# Fitting a helical minibinder to a Rrf2 family regulator

A surface that mixes nonpolar side chains, charged groups and exposed backbone poses a chemical problem: a binder has to cover the greasy parts without stranding polar groups away from water. The target here, a BadM/Rrf2 family transcriptional regulator from Pseudomonadota, presents such a surface. All structures and binding effects below are computed, and however reasonable they seem, none has been measured.

Target sequence: MRLTTFTDYGLRTLLYLGPGGDRLVTIEDIAATHAISKNHLMKVVHQLGVAGYVETVRGRNGGLRLRRAPANINLGALVRATEPDF

Starting binder sequence: MSFREIEIALKKLKKMQLDPEIRRKIRFLEILLRGAKKQIKEEMKEFSGLPEEVRREILEERKEQRAKVLSIMLRAIIEEKEARKRRKEREERQ

Computed backbone of the complex, before any changes:
């Protein structure tokens, strides 16, 4: 099986957010760390949000965090949610 | 890499002197690896009605898929660790 760039970015996003807790991270922080354009990262975060892996907290103190406990992340389901030809 | 190879690599990394950010990511990956093993066990129950040879091939494919995901994440951790090390070495020479 071959993974797309989109899935790779998704995995790197989750790696940056994990193991989670109440820590909030901005898209700017992730983009700066991984040399990924903000536009691409926003698309990845949107898809991870739709799939139930991340949530966006709005407001001045907002950001991203894991929506799902690390122990409940099914890697098979994650790949299926991020691969375009599923 | 196999689950076992990933587990061995994570144990080696944990023994090293690491930035807190890197140590956090290693902990996350350890949790994901444990979850992956559990997921395979649950899938064995799901496929119990299939011939053993077919079931084994499906589970090996599912295990390999998860190992590939974990390997990509592990590689990303190692790359970040090395990049931080090179940056510190440049700063010490100035």
């Amino acid at each position: 099986m071959r993974l797309t760039t989109f899935t790779d970015y998704g995995l790197r996003t989750l790696l940056y957010l994990g193991p989670g807790g109440d820590r909030l991270v901005t898209i700017e922080d992730i983009a700066a760390t991984h040399a990924i354009s903000k536009n691409h990262l926003m698309k990845v975060v949107h898809q991870l949000g739709v799939a139930g892996y991340v949530e966006t907290v709005r407001g001045r103190n907002g950001g991203l965090r894991l929506r799902r406990a690390p122990a409940n992340i099914n890697l098979g389901a994650l790949v299926r949610a991020t691969e375009p030809d599923f | 890499m196999s689950f076992r190879e990933i587990e061995i690599a994570l144990k080696k990394l944990k023994k090293m002197q690491l930035d807190p950010e890197i140590r956090r990511k290693i902990r996350f990956l350890e949790i994901l690896l444990r979850g992956a093993k559990k997921q395979i066990k649950e899938e064995m129950k799901e496929f119990s009605g299939l011939p053993e040879e077919v079931r084994r091939e499906i589970l090996e494919e599912r295990k390999e898929q998860r190992a590939k995901v974990l390997s990509i994440m592990l590689r990303a951790i190692i790359e970040e660790k090395e990049a931080r090390k090179r940056r510190k070495e440049r700063e010490e020479r100035q």

The 94-residue binder meets the target through its second and third helices. Each variant carries substitutions in the template, the best binder up to that point, and replaces it only if favored over it.

## 1. Positions 66 and 70

What follows from changing R to S at position 66 and L to I at position 70?

The calculation disfavors this variant. Binder R66 hydrogen-bonds to target N74 and rests against L75, whereas serine only grazes target G76. Isoleucine preserves the contact with target L75, so the shorter reach at position 66 is the likelier cause.

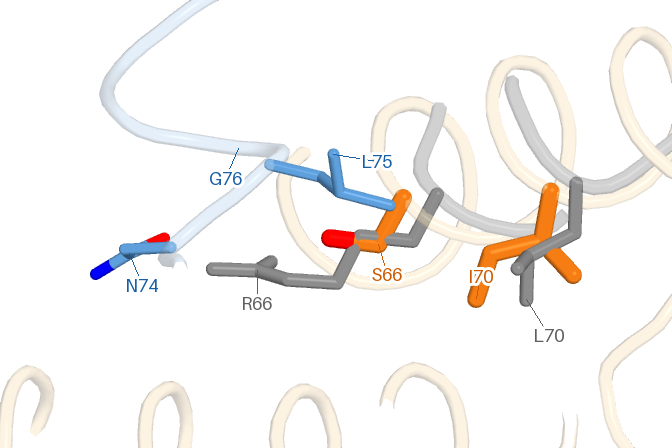
R to S at position 66 and L to I at position 70 near target N74, L75 and G76, with old side chains gray, new ones orange and target residues blue. In every panel, a dashed line is a polar contact in that particular model; the description keeps to bonds found in a majority of the models.

## 2. Positions 65, 69 and 76

How does the binder fare with Q to I at position 65, V to A at position 69 and A to E at position 76?

This variant is favored and becomes the template. Glutamine meets only target M1, while isoleucine also reaches the nonpolar V79 and F86. Alanine at 69 keeps target L11 but gives up L75. Glutamate turns a marginal contact into a salt bridge with target R12, a hydrogen bond to H34 and packing against L15. Nonpolar coverage and charge pairing may both contribute.

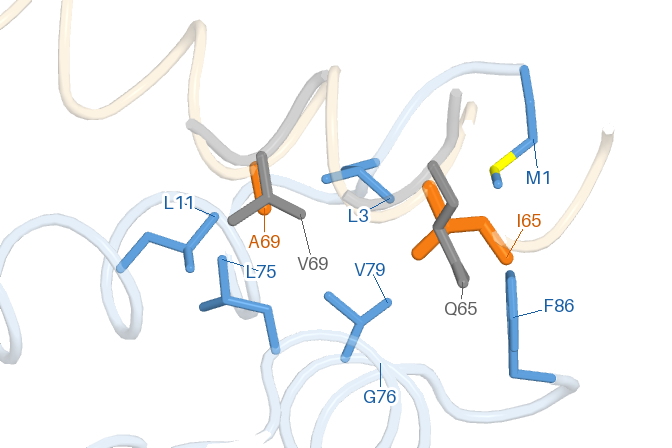
V to A at position 69 and Q to I at position 65, with target M1, L11, L75, V79 and F86.

## 3. Positions 39 and 77

What is the effect of Q to W at position 39 with I to V at position 77?

The calculation is essentially indifferent, and the template stays. Like glutamine, tryptophan hydrogen-bonds to the backbone of target I73 and lies against N74; its added contact with N72 brings no evident benefit. Valine still reaches target L15.

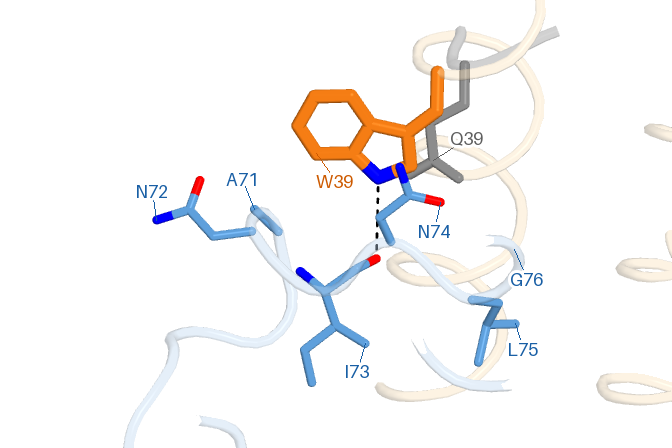
Q to W at position 39 beside target N72, I73 and N74.

## 4. Positions 25, 66 and 73

What happens with K to W at position 25, R to S at position 66 and M to W at position 73?

The combination is strongly disfavored. Position 25 keeps target P19 but loses L15, and serine forfeits the hydrogen bond to target N74. Binder W73 adds contacts, yet binder F28, I72 and I77 lose their packing with target I73, L11 and L15, respectively. The bulky ring may be wedging its neighbors away.

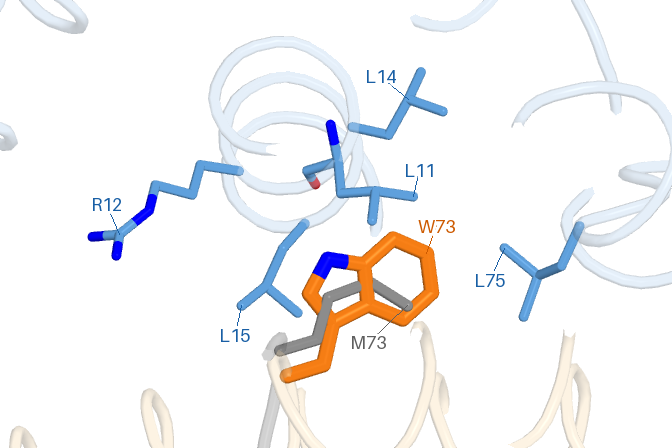
M to W at position 73 among target L11, L14, L15 and L75.

## 5. Positions 24 and 25

How do R to G at position 24 and K to Y at position 25 compare with the template?

The calculation favors the pair, making this the new template. Position 24 only brushes target P19 before and after. Tyrosine retains lysine's contacts with target L15 and P19 and adds Y16, suggesting that its ring suits this largely nonpolar patch. Elsewhere, binder R75 pairs with target D8, and binder E76 hydrogen-bonds to target Y16.

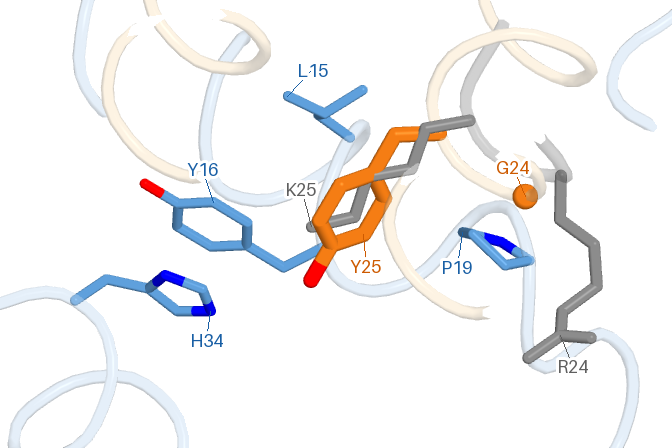
K to Y at position 25 and R to G at position 24, near target L15, Y16 and P19.

## 6. Positions 25, 72 and 80

What comes of Y to A at position 25, I to V at position 72 and E to L at position 80?

This variant is disfavored. Alanine gives up target Y16 and P19, and valine no longer reaches target L3. Position 80 hardly meets the target in either form, so reduced packing at 25 and 72 is the plausible explanation.

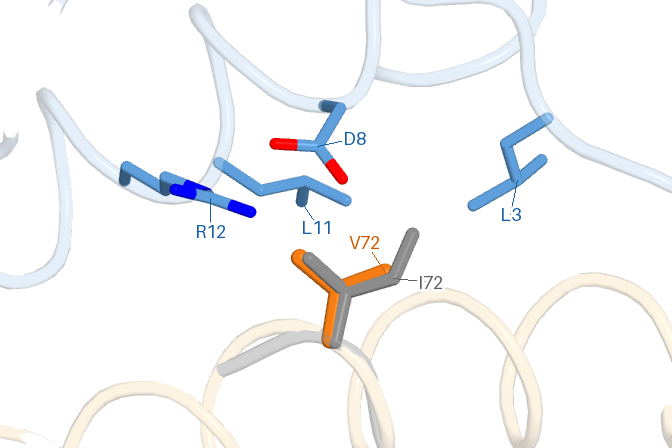
I to V at position 72 with target L3, D8 and L11.

## 7. Positions 25, 62 and 73

Where do Y to A at position 25, R to E at position 62 and M to L at position 73 leave the design?

The calculation disfavors it. Glutamate replaces a like-charge encounter with target R80 by a salt bridge. However, alanine loses nearly all of tyrosine's packing, and leucine misses target L75, which methionine reaches. Those losses appear to outweigh any electrostatic gain.

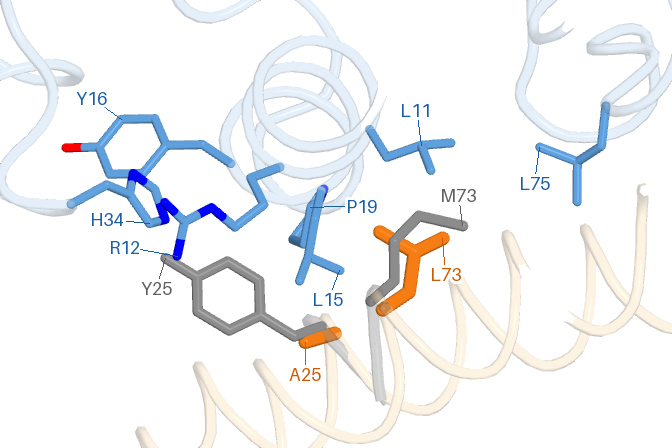
M to L at position 73 and Y to A at position 25, with target L11, L15, Y16, P19 and L75.

## 8. Positions 25 and 80

What results from Y to T at position 25 and E to N at position 80?

The pair is disfavored. Threonine touches target L15 but falls short of Y16 and P19. Position 80 loses only a faint contact with target H34, which points to the missing aromatic ring as the main cost.

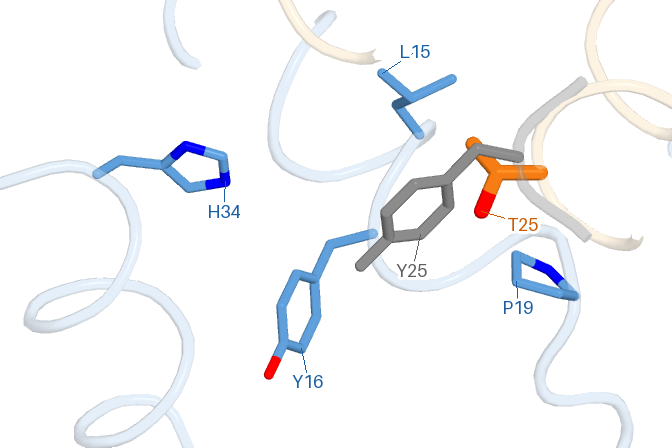
Y to T at position 25 beside target L15, Y16 and P19.

## 9. Positions 31, 32 and 80

How does the calculation treat I to N at position 31, L to K at position 32 and E to N at position 80?

It strongly disfavors the variant and finds no reliable placement for it. In the template, binder I31 covers target P70 and A71, while binder L32 meets target I73 and L75. Burying polar or charged groups there is probably costly, though no new contacts are available to confirm this.

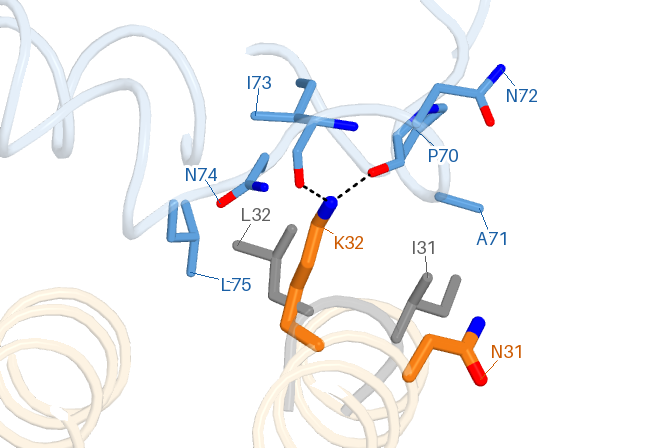
L to K at position 32 and I to N at position 31, near target P70, A71, I73 and L75.

## 10. Positions 28, 39 and 73

What about F to L at position 28, Q to L at position 39 and M to E at position 73?

This set is heavily disfavored, and its bound arrangement is uncertain. Binder F28 ordinarily nestles among target L14, L15, G18, L66, P70 and I73, a space leucine may underfill. Leucine at 39 cannot supply glutamine's side-chain hydrogen bond, and glutamate at 73 would bring charge among target leucines. Any of these could be responsible.

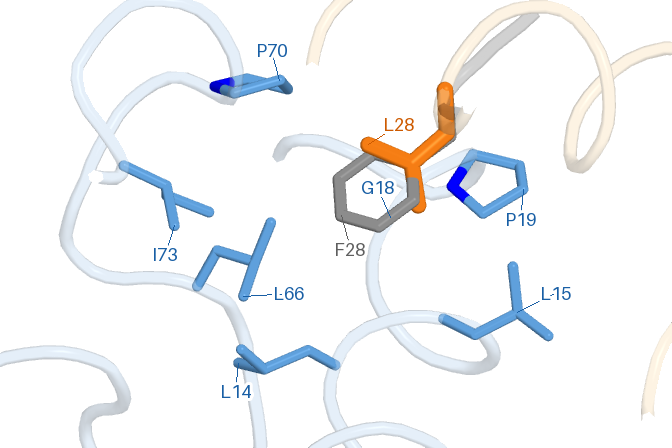
F to L at position 28, overlaid on the template's pose, with target L14, L15, L66, P70 and I73.

## 11. Positions 69 and 73

How does the design respond to A to K at position 69 and M to W at position 73?

The calculation strongly disfavors it, yielding no trustworthy complex. In the template, both positions lie against target L11 and L75, and binder M73 also meets target L15. A long, charged side chain and a rigid double ring probably fit this nonpolar space poorly.

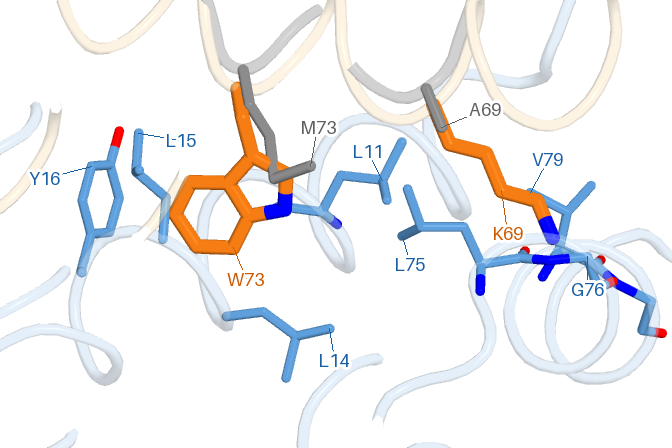
M to W at position 73 and A to K at position 69, superimposed on the template's pose beside target L11, L15 and L75.

## 12. Positions 76 and 77

What do E to D at position 76 and I to S at position 77 do?

They are disfavored by a wide margin. Aspartate keeps the salt bridge to target R12 but trades Y16 for H34, and serine scarcely reaches target L15. The binder also shifts, taking its K68 away from target M1. Shortening both neighbors may unseat the helix, although their separate effects are unknown.

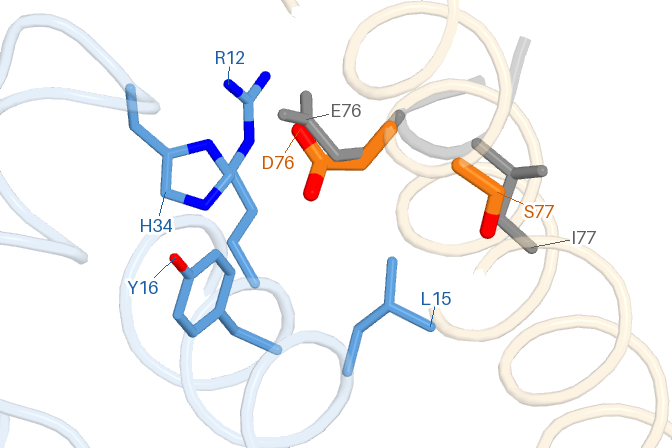
E to D at position 76 and I to S at position 77, with target R12, L15, Y16 and H34.

## 13. Positions 17, 79 and 80

What follows from Q to P at position 17, E to R at position 79 and E to L at position 80?

The variant is neither favored nor disfavored, so the template is kept. Loop position 17 makes no lasting target contact, arginine gains a hydrogen bond to the backbone of target T33, and leucine merely skims that residue. The links from binder R75 to target D8 and binder E76 to target Y16 disappear, suggesting that they are replaceable.

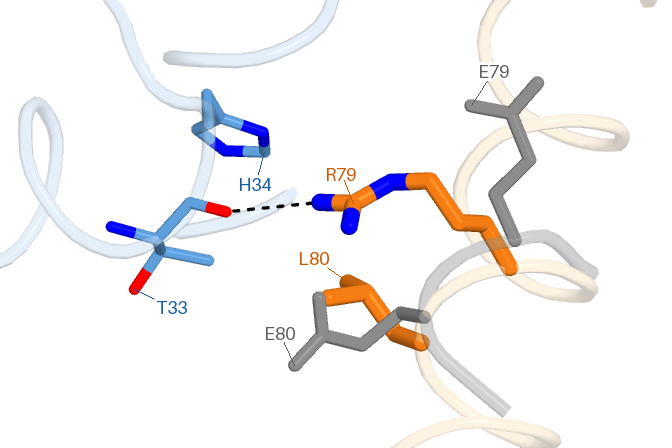
E to R at position 79 and E to L at position 80 near target T33 and H34.

## 14. Positions 25, 66 and 76

How do Y to H at position 25, R to N at position 66 and E to N at position 76 fare together?

The calculation disfavors them. Histidine hydrogen-bonds to the backbone of target L15 but loses Y16. Position 66 moves its hydrogen bond from target N74 to the G76 backbone, and neutral asparagine at 76 forfeits the salt bridge with target R12. The new hydrogen bonds apparently do not compensate.

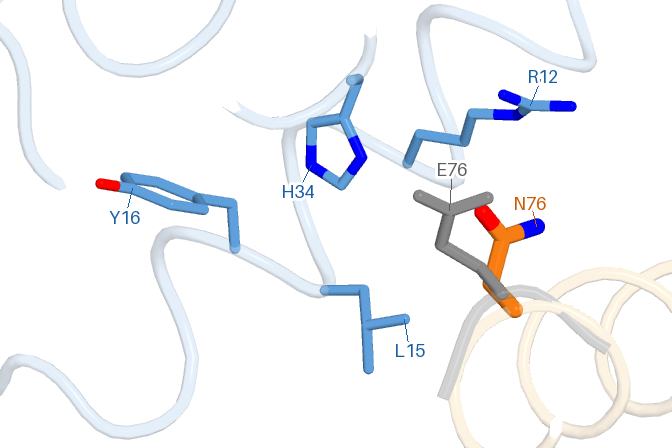
E to N at position 76 with target R12, L15, Y16 and H34.

## 15. Positions 21, 62 and 77

What is the outcome of E to R at position 21, R to E at position 62 and I to T at position 77?

The calculation shows no clear preference, and the template stands. Arginine at 21 only grazes target Y16, glutamate pairs with target R80, and threonine largely lets go of target L15. The gain and loss may cancel, or both may be small.

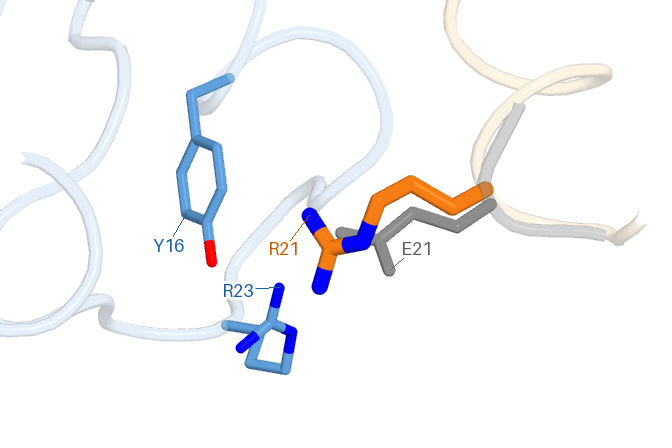
E to R at position 21 near target Y16 and R23.

## 16. Positions 25, 65 and 76

What happens with Y to S at position 25, I to F at position 65 and E to G at position 76?

This variant is disfavored. Serine retains little of tyrosine's packing, and phenylalanine, despite its size, loses target F86. Glycine drops the salt bridge to target R12, although binder E79 takes up that pairing. Thinner packing across these positions is a reasonable explanation.

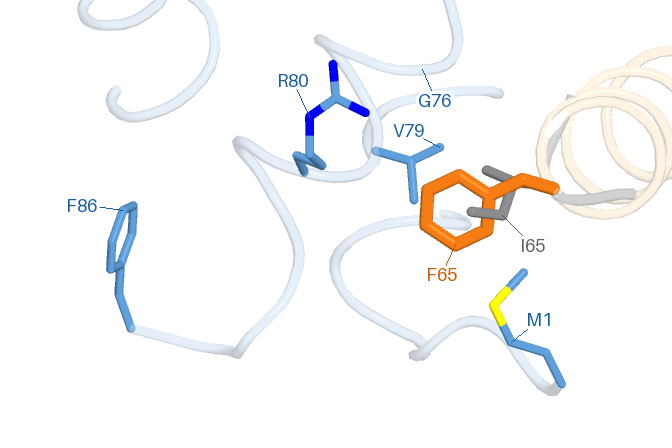
I to F at position 65 with target M1, V79 and F86.

## The resulting design and its lessons

The best design is variant 5, predicted to bind better than the start, with a confidently modeled interface. It combines R to G at position 24 and K to Y at position 25 with the substitutions of variant 2.

Final binder sequence: MSFREIEIALKKLKKMQLDPEIRGYIRFLEILLRGAKKQIKEEMKEFSGLPEEVRREILEERKEIRAKALSIMLREIIEEKEARKRRKEREERQ

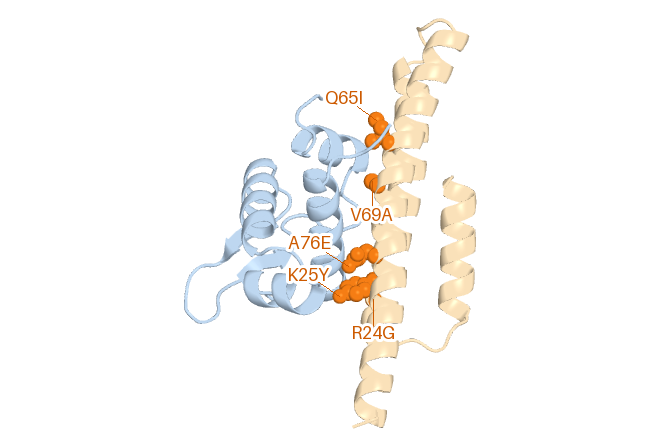
The whole final complex, with the target pale blue, the binder pale orange and side chains that differ from the start as orange spheres.

The predictions favor a nonpolar center of closely matched size. On the binder's second helix, that means tyrosine at 25 against target L15, Y16 and P19, phenylalanine at 28, and aliphatic residues at 31 and 32. On the third, it means isoleucine at 65 and 72, a compact residue at 69, and flexible methionine at 73 among target L11, L15 and L75.

Around this center, they favor polar groups with enough reach: glutamate at 76 for target R12, arginine at 66 for target N74, and a hydrogen-bond donor at 39 for the backbone of target I73. Position 77 tolerates valine or threonine in the combinations tried.

Because substitutions always come in groups here, these individual preferences are inferences. The predictions argue against charge in the center, tryptophan at 73, small residues at 25, and shortening 76 and 77 together. In these models, an extra salt bridge at the rim does not make up for lost central packing.